This note concerns a bAvd-like domain-containing protein from Desulfobacterales and a nanobody intended to bind it. The site is mostly helical and chemically mixed. Val18, Tyr19, Ile23, Val94 and Leu98 of the target offer hydrophobic surface, but they lie among charged residues (Lys11, Lys12, Glu15, Arg25, Asp101) and polar ones (Thr22, Asn87, Asn88, Asn90, Ser91, Asn97). A binder has to cover the hydrophobic patches without stranding the polar groups beside them. No nanobody described here has been made or assayed: structures and binding outcomes alike are computed.

Target sequence: MAKYEHLPIYKKAFELNVYFETIVRGFSRYHKYSLGTELRTSARDAVQLIIRANNTRDKNPILLELREHLEKIKLTIRLCKEVKAFNNFNSFQVAFNLVSDISRQNEGWLKSLRLKKQ

Starting nanobody, the first reference: QVQLVETGGGLVQAGGSLRLSCATSGFLSDIFFAGWYRQAPGKERELVASIFRSGVTNYADSVKGRFTISRDNAKNTISLEMNSLKPDDTAVYYCNILSYSSGDKFNWGQGTQVTVSS

Predicted structure:
């Protein structure tokens, strides 16, 4: 098991990937290859940013990039709700709560880095 | 179709505990996500706790540290242990799942009423 696989933020981001792979299968054809692809791709990118941060000494710039990326994912999730790409409100709530939890963990990681520099 | 039956609700005084159970009909290996939701009168249904097949869990801020979701593969059940209950926890509680074969296409059950008196 790779070292980053023990990180709580990695575990949640990986579950977000599994979640999007699963629910996007149920998207209509119109949304599957547009908003659906965006959800899947952006979840992949989030995991890659976490792996990169784990493997890099100066983590701040990467975690700040992840912060902006997670806000973009939240926007895409809200768009999926508005255009009814999600089949029910359950799909929106699960997605948004999971990304929000990842965001909280990213902020905790950023805070821990500032405290260590003190 | 997978049948979802919620049990374990009731009337309890503030500070008390309840354990909710969600029985599923033989789909455990196909279930990659399970969640407990609640809906108070006049409010939207909200996700309060979730668990992925990997064992990764997520909680709403309002219940963190008080609620614990678990899954028993042998019994095909998803449980919610609720401690330090508050009047604000009063709601009908529902379970729902996402499966690899059926995605998010499960009907809600009737739920189980939890009432917390002050």
């Amino acid at each position: 098991m790779a070292k980053y696989e023990h990180l709580p933020i990695y575990k949640k981001a990986f579950e977000l990937n599994v979640y999007f792979e699963t629910i996007v299968r149920g998207f209509s054809r119109y949304h599957k290859y547009s908003l659906g692809t965006e959800l899947r791709t952006s979840a992949r990118d989030a995991v890659q940013l976490i792996i990169r941060a784990n493997n890099t000494r100066d983590k701040n710039p990467i975690l700040l990039e992840l912060r902006e990326h997670l806000e973009k994912i939240k926007l895409t999730i809200r768009l999926c709700k508005e255009v009814k790409a999600f089949n029910n409100f359950n799909s929106f709530q699960v997605a948004f709560n999971l990304v929000s939890d990842i965001s909280r963990q990213n902020e905790g990681w950023l805070k821990s880095l500032r405290l260590k520099k003190q | 179709q997978v049948q979802l039956v919620e049990t374990g609700g009731g009337l309890v005084q503030a500070g008390g505990s309840l354990r909710l159970s969600c029985a599923t009909s033989g789909f455990l290996s196909d279930i990659f996500f399970a969640g407990w939701y609640r809906q108070a009168p006049g409010k939207e249904r909200e996700l309060v706790a979730s668990i992925f097949r990997s064992g990764v869990t997520n909680y709403a801020d309002s219940v963190k540290g008080r609620f614990t979701i678990s899954r028993d593969n042998a019994k095909n059940t998803i449980s919610l242990e609720m401690n330090s209950l508050k009047p604000d926890d009063t709601a009908v509680y529902y379970c729902n799942i996402l499966s690899y074969s059926s995605g998010d296409k499960f009907n809600w059950g009737q739920g189980t009423q939890v009432t917390v008196s002050s």

Residues are numbered sequentially along each chain, not by an antibody scheme. Each candidate is compared with the reference of the moment, which changes only when a candidate is predicted to bind better.

## Candidate 1: Phe52Leu/Asp104Leu

Two binder loops change together. In the reference, Phe52 in CDR2 packs against Glu15 and Leu98 of the target, while Asp104 in CDR3 packs against Asn87 and hydrogen-bonds to it. Both become leucine.

Were the binder to take on Phe52Leu/Asp104Leu, the predicted result would be a loss of binding. The reference stands. The model does not settle on a reliable placement for this candidate, so no new contacts can be read. Leucine cannot form the side-chain hydrogen bonds open to aspartate, which may contribute, but the pair does not show which replacement does the harm.

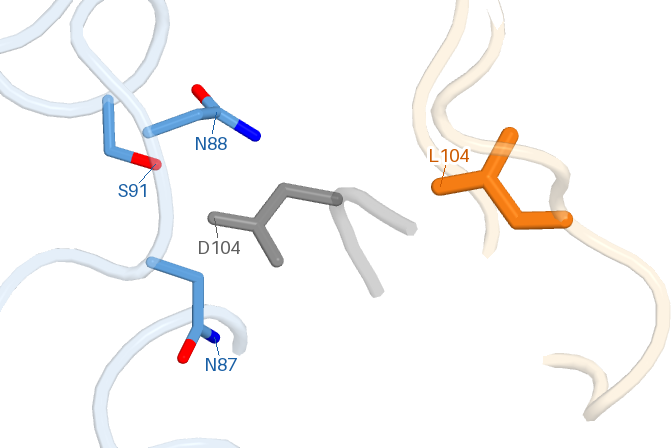
Close-up of Asp104Leu laid onto the earlier design's pose, with the old side chain in gray, the new one in orange and target residues Asn87, Asn88 and Ser91 in blue. Only one of the repeated predictions is pictured each time, with dashes for its possible hydrogen bonds; a bond that most other predictions lack is treated as absent in the text.

## Candidate 2: Tyr59Phe

Tyr59 lies at the end of CDR2 and makes no lasting contact with the target. The replacement removes its hydroxyl and keeps the ring.

Upon Tyr59Phe, the complex with the target is predicted to form as readily as before, and the reference is retained. Phe59 makes no lasting contact either. The likely reason is simply that this side chain sits away from the interface.

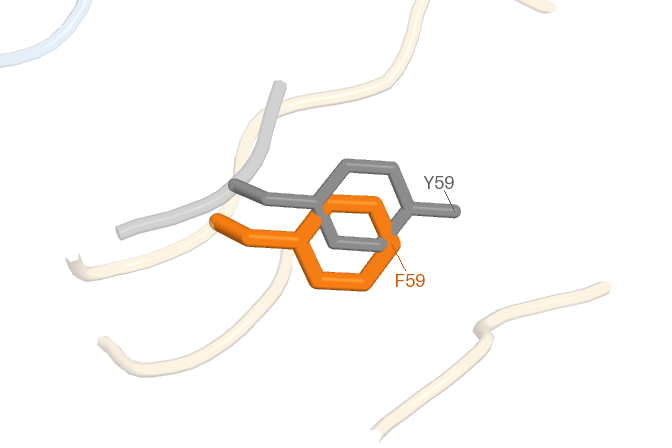
Close-up of Tyr59Phe, with no target residue close enough to be drawn.

## Candidate 3: Phe33Lys/Thr57Tyr

Phe33 in CDR1 packs against Val94 of the target. Thr57 in CDR2 hydrogen-bonds to Lys12 through its backbone, not its side chain. The first becomes lysine, the second tyrosine.

The Phe33Lys/Thr57Tyr substitution is predicted to reduce affinity for the target, so the reference does not change. The candidate has no dependable modelled pose. A charged lysine is a poor match for hydrophobic Val94, which plausibly hurts, though the contribution of Tyr57 cannot be separated from it.

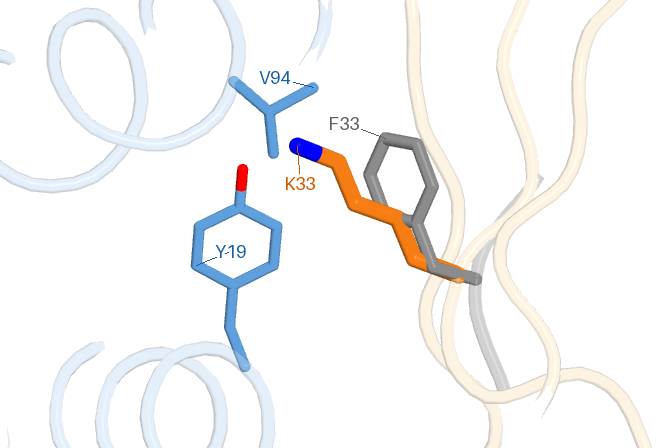
Close-up of Phe33Lys laid onto the earlier design's pose, with target residues Tyr19 and Val94.

## Candidate 4: Phe52Ser

Phe52 is replaced alone here. Its ring lies against Glu15 and Leu98 of the target, and serine puts a small polar side chain in its place.

On the matter of Phe52Ser, binding is predicted to suffer, and the reference is kept. No trustworthy pose emerges from which to read Ser52's surroundings. The probable cause is lost hydrophobic bulk, since serine is too small to cover what phenylalanine covers.

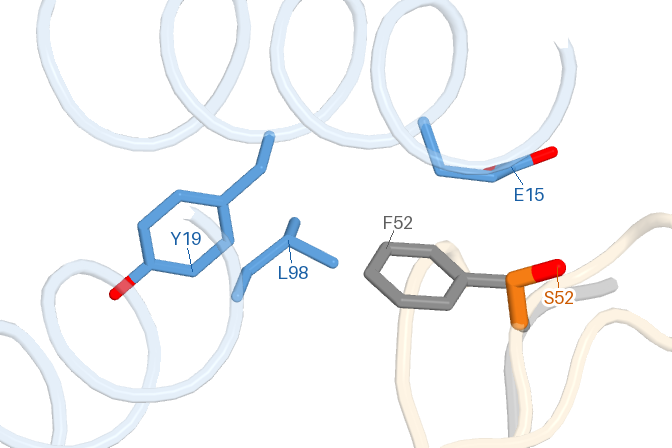
Close-up of Phe52Ser laid onto the earlier design's pose, with target residues Glu15, Tyr19 and Leu98.

## Candidate 5: Phe52His

The same CDR2 position now receives histidine, which keeps an aromatic ring but makes it smaller and more polar. The side chain given up is again the phenylalanine that packs against Glu15 and Leu98.

Predicted binding verdict, Phe52His in the binder: worsened. The reference remains in place. The model again offers no reliable pose. Aromaticity alone apparently does not suffice, perhaps because the polar ring is less at ease against Leu98.

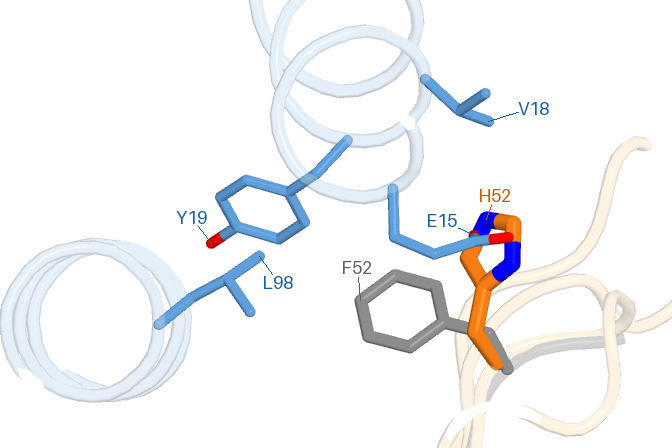
Close-up of Phe52His laid onto the earlier design's pose, with target residues Glu15, Val18, Tyr19 and Leu98.

## Candidate 6: Phe32Leu

Phe32 in CDR1 packs against Val18, Tyr19 and Thr22 of the target. Leucine keeps the position hydrophobic but gives up the aromatic ring.

Were the binder to take on Phe32Leu, the predicted result would be a large improvement in binding. This candidate becomes the reference, and Leu32 is carried forward. Leu32 touches the same three target residues. Elsewhere, Asn96 gains a hydrogen bond to Asn90, Asp104 packs against Gly26 and Phe106 against Ser91, while Asn58 loses its hydrogen bond to Lys12. The contacts at position 32 itself do not explain so large a gain.

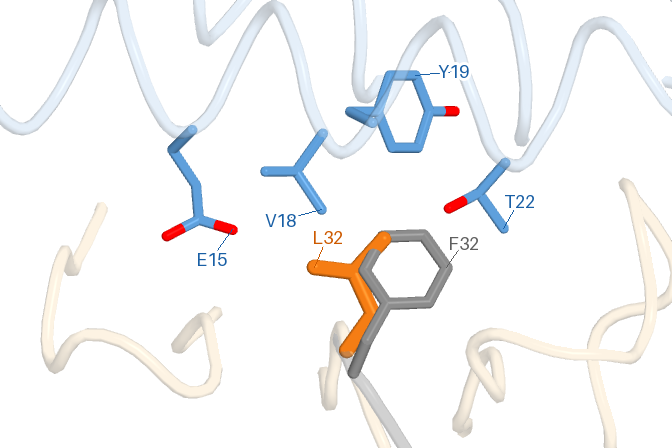
Close-up of Phe32Leu, with target residues Glu15, Val18, Tyr19 and Thr22.

## Candidate 7: Asn58Met/Ser101Asn

In the new reference, Asn58 of CDR2 makes only marginal contact with Asn97, Asp101 and Arg104 of the target, and Ser101 of CDR3 only grazes Arg25. Methionine replaces the first, asparagine the second.

Upon Asn58Met/Ser101Asn, the complex with the target is predicted to form more readily. Both replacements are carried into the new reference. Met58 packs against Asn97 and Leu98, and Asn101 hydrogen-bonds to Arg25, while Asp104 no longer packs against Gly26. A longer hydrophobic side chain suits Leu98, and this may help, but the two changes share the credit.

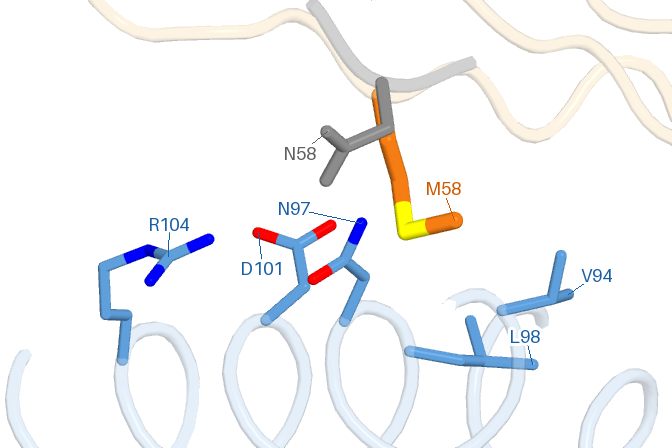
Close-up of Asn58Met, with target residues Val94, Asn97, Leu98, Asp101 and Arg104.

## Candidate 8: Phe106Tyr

Phe106 in CDR3 packs against Asn90 and Ser91 of the target. Tyrosine keeps the ring and adds a hydroxyl.

The Phe106Tyr substitution is predicted to reduce affinity for the target, and the reference keeps its phenylalanine. Tyr106 forms a hydrogen bond to Tyr19 and packs against Asn88 and Asn90, but contact with Ser91 goes, as does the hydrogen bond between the binder's Asn96 and Asn90. The new polar contact apparently does not repay those losses.

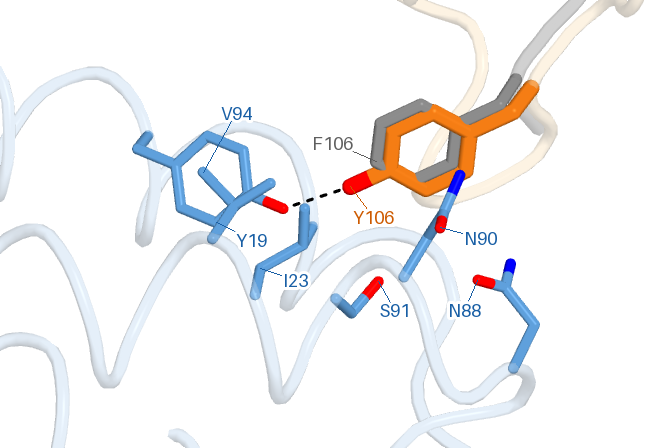
Close-up of Phe106Tyr, with target residues Tyr19, Ile23, Asn88, Asn90, Ser91 and Val94.

## Candidate 9: Asp104Leu

Asp104 is now replaced by itself. In the current reference it packs against Ile23 and Asn87 of the target, hydrogen-bonds to Asn87, including its backbone, and makes a further hydrogen bond to Asn88 through its own backbone.

On the matter of Asp104Leu, binding is predicted to suffer severely. The reference retains the aspartate. Leu104 has no lasting target contact, and losses spread to Leu32, Asn96 and Phe106, despite new contacts from Arg45, Leu47 and Phe52 to Gln93 or Val94. The likely reason is that leucine's side chain cannot replace aspartate's hydrogen bonds in this polar corner.

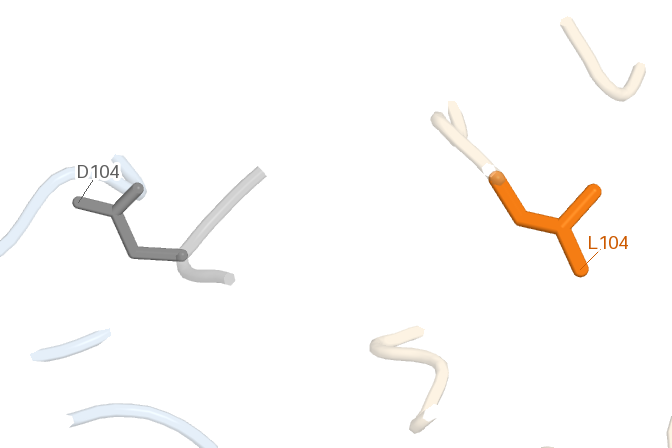
Close-up of Asp104Leu with the old binder laid onto the new pose; no target residue is close enough to be drawn.

## Candidate 10: Asn101Phe

Asn101, in CDR3, hydrogen-bonds to Arg25 of the target. Phenylalanine exchanges that polar side chain for a large hydrophobic one.

Predicted binding verdict, Asn101Phe in the binder: steady. The reference is unchanged. Phe101 makes no lasting contact with the target, so the hydrogen bond to Arg25 disappears at no evident cost. It may be worth little, as can happen with a polar contact exposed to water.

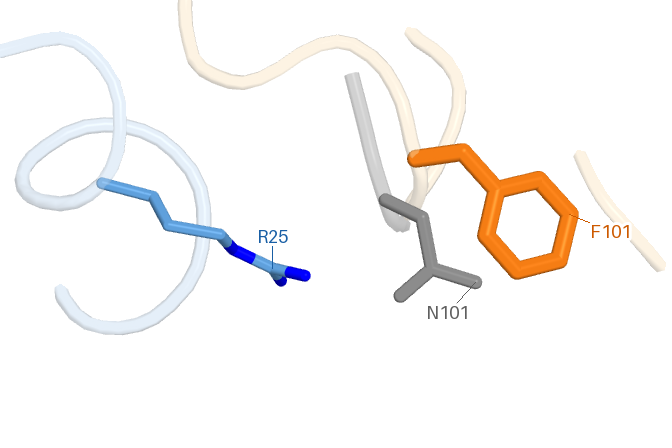
Close-up of Asn101Phe, with target residue Arg25.

## Candidate 11: Phe52Ala

Phe52 in the current reference packs against Glu15, Tyr19 and Leu98 of the target. Alanine removes nearly all of the side chain without introducing polarity.

Were the binder to take on Phe52Ala, the predicted result would be a large loss of binding. Phe52 therefore stays in the reference. The model gives no firm placement for the candidate. Because alanine is itself nonpolar, missing bulk is the natural suspect.

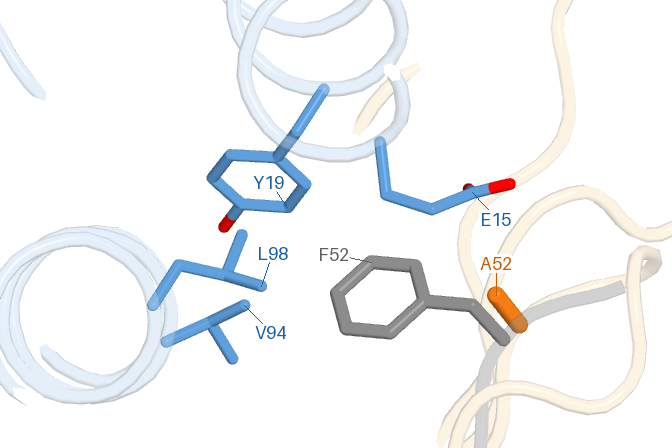
Close-up of Phe52Ala, with target residues Glu15, Tyr19, Val94 and Leu98.

## Candidate 12: Ser99Glu/Phe106Trp

Both replacements fall in CDR3. Ser99 only skims Thr22 of the target, whereas Phe106 packs against Asn90 and Ser91. Glutamate and tryptophan take their places.

Upon Ser99Glu/Phe106Trp, the complex with the target is predicted to form more readily, and both changes enter the reference. Glu99 touches Thr22 as lightly as serine did. Trp106 packs against Tyr19, Asn88, Asn90, Ser91 and Val94 and hydrogen-bonds to Ser91. Asn101 now packs against Arg25 and forms backbone hydrogen bonds to Thr22 and Arg25, while Asp104 loses contact with Asn87 and Leu32 with Val18. Tryptophan's larger surface is a plausible source of the gain, though Glu99 has not been tested separately.

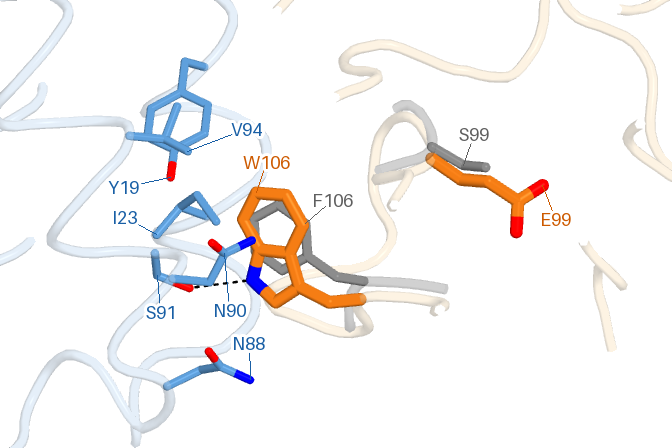
Close-up of Phe106Trp and Ser99Glu, with target residues Tyr19, Ile23, Asn88, Asn90, Ser91 and Val94.

## Candidate 13: Phe52Arg/Ser54Asn

Two CDR2 residues change. Phe52 packs against Glu15, Tyr19 and Leu98 of the target, and Ser54 hydrogen-bonds to Glu15. They become arginine and asparagine.

The Phe52Arg/Ser54Asn substitution is predicted to reduce affinity for the target sharply, leaving the reference as it is. No pose is firm enough to show new contacts. Arginine could in principle attract Glu15, but its charge is ill suited to Leu98. How much Asn54 adds to the damage remains unknown.

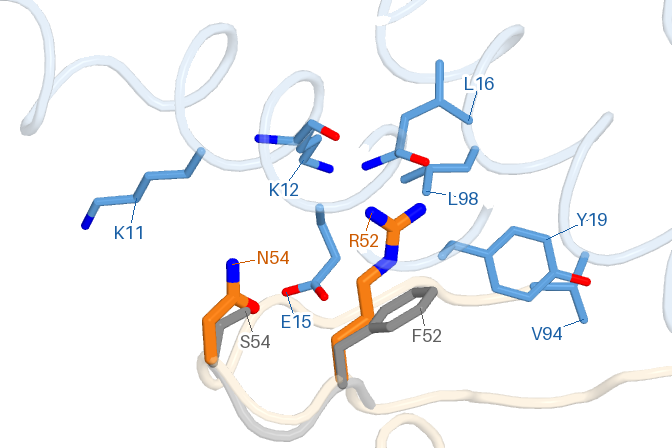
Close-up of Phe52Arg and Ser54Asn laid onto the earlier design's pose, with target residues Lys11, Lys12, Glu15, Leu16, Tyr19, Val94 and Leu98.

## Candidate 14: Val56Phe

Val56 in CDR2 packs against Lys11 and Lys12 of the target. Phenylalanine offers a much larger hydrophobic side chain.

On the matter of Val56Phe, binding is predicted to suffer, and valine remains in the reference. Phe56 packs against Lys12, Leu98 and Asp101, and contacts appear from Asp104 to Asn87 and from Trp108 to Asn90. Phe52, however, loses its contact with Tyr19. The contacts alone do not account for the result; the bulkier ring may disturb its neighbor.

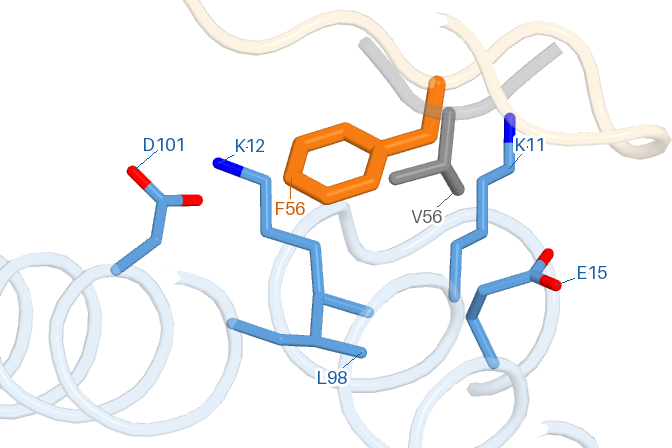
Close-up of Val56Phe, with target residues Lys11, Lys12, Glu15, Leu98 and Asp101.

## Candidate 15: Trp106Met

Trp106 in the current reference packs against Tyr19, Asn88, Asn90, Ser91 and Val94 of the target and hydrogen-bonds to Ser91. Methionine is hydrophobic and flexible, but not aromatic.

Predicted binding verdict, Trp106Met in the binder: much worsened. The reference keeps tryptophan. Met106 packs against Asn90 alone, and the hydrogen bond from Asn96 to Asn90 is lost too, although Leu32 and Asp104 regain some contacts. Methionine probably covers too little of this surface, and it cannot replace the hydrogen bond to Ser91.

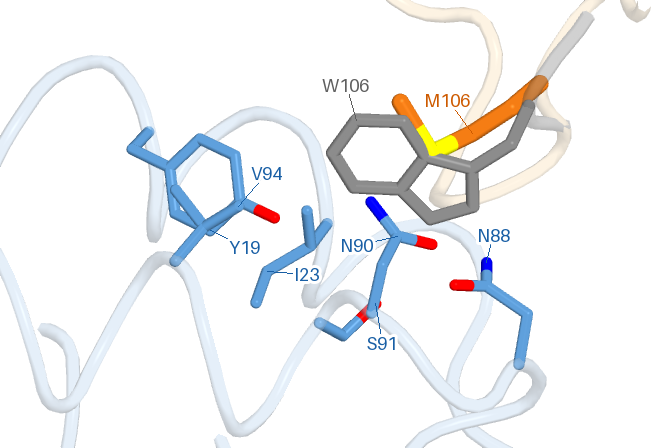
Close-up of Trp106Met, with target residues Tyr19, Ile23, Asn88, Asn90, Ser91 and Val94.

## Candidate 16: Leu32Tyr/Asn101Ser

Leu32 in CDR1 packs against Tyr19 and Thr22 of the target. Asn101 in CDR3 packs against Arg25 and forms backbone hydrogen bonds to Thr22 and Arg25. Tyrosine and serine replace them.

Were the binder to take on Leu32Tyr/Asn101Ser, the predicted result would be no change in binding. The reference is not replaced. Tyr32 packs against Glu15, Val18, Tyr19 and Thr22 and hydrogen-bonds to Glu15 and the backbone of Tyr19, whereas Ser101 merely grazes Arg25. Phe52 and Leu98 also lose contacts. Gains and losses may offset one another, but the pair cannot show how.

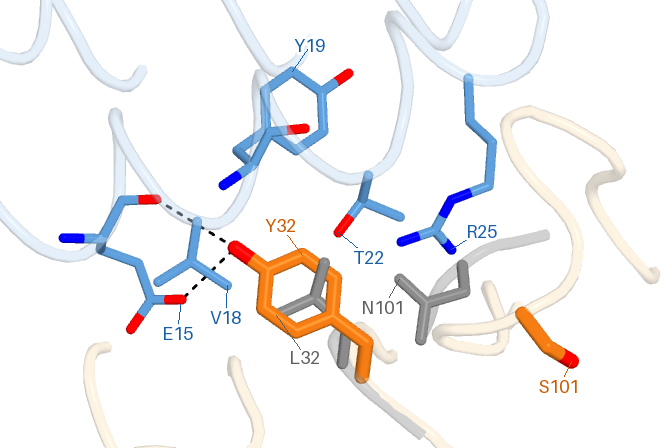
Close-up of Leu32Tyr and Asn101Ser, with target residues Glu15, Val18, Tyr19, Thr22 and Arg25.

## The final design and what the site favors

The best design is the reference set by Ser99Glu/Phe106Trp. It differs from the starting nanobody by Phe32Leu, Asn58Met, Ser99Glu, Ser101Asn and Phe106Trp, and its predicted binding is far better.

Final nanobody: QVQLVETGGGLVQAGGSLRLSCATSGFLSDILFAGWYRQAPGKERELVASIFRSGVTMYADSVKGRFTISRDNAKNTISLEMNSLKPDDTAVYYCNILEYNSGDKWNWGQGTQVTVSS

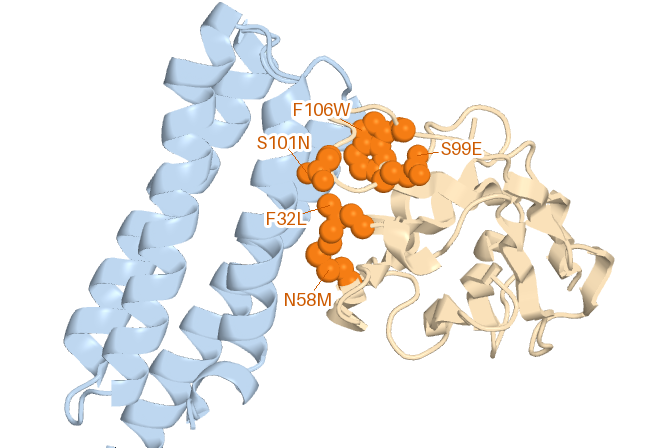
The whole final complex, with the target in pale blue, the binder in pale orange and the side chains that differ from the start as orange spheres.

The predictions favor a binder that anchors two hydrophobic areas. At position 52, phenylalanine should stay against Glu15, Tyr19 and Leu98: serine, histidine and alanine each fail alone, and leucine and arginine fail in pairs. At position 106, a broad aromatic side chain is favored. Tryptophan is far better than methionine, and phenylalanine better than tyrosine, but tryptophan's advantage over phenylalanine is entangled with Ser99Glu.

Around these anchors, size and polarity need care. Leucine at position 32 is strongly preferred to phenylalanine, yet tyrosine is tolerated when paired with Asn101Ser, so aromatic rings are not excluded there. Methionine at 58 is promising beside Leu98, though it arrives together with Asn101. Position 56 favors valine over phenylalanine. Aspartate at 104 is favored over leucine near Asn87, although this was tested alone only before Trp106 altered its contacts. Lysine at 33, facing Val94, is best avoided, with the caveat that Thr57Tyr accompanied it.

Positions 59 and 101 appear more permissive: Tyr59Phe and Asn101Phe are both neutral. The predictions thus favor protecting Phe52 and a broad aromatic residue at 106 first, and treating added bulk or extra hydrogen bonds as no guarantee of stronger binding.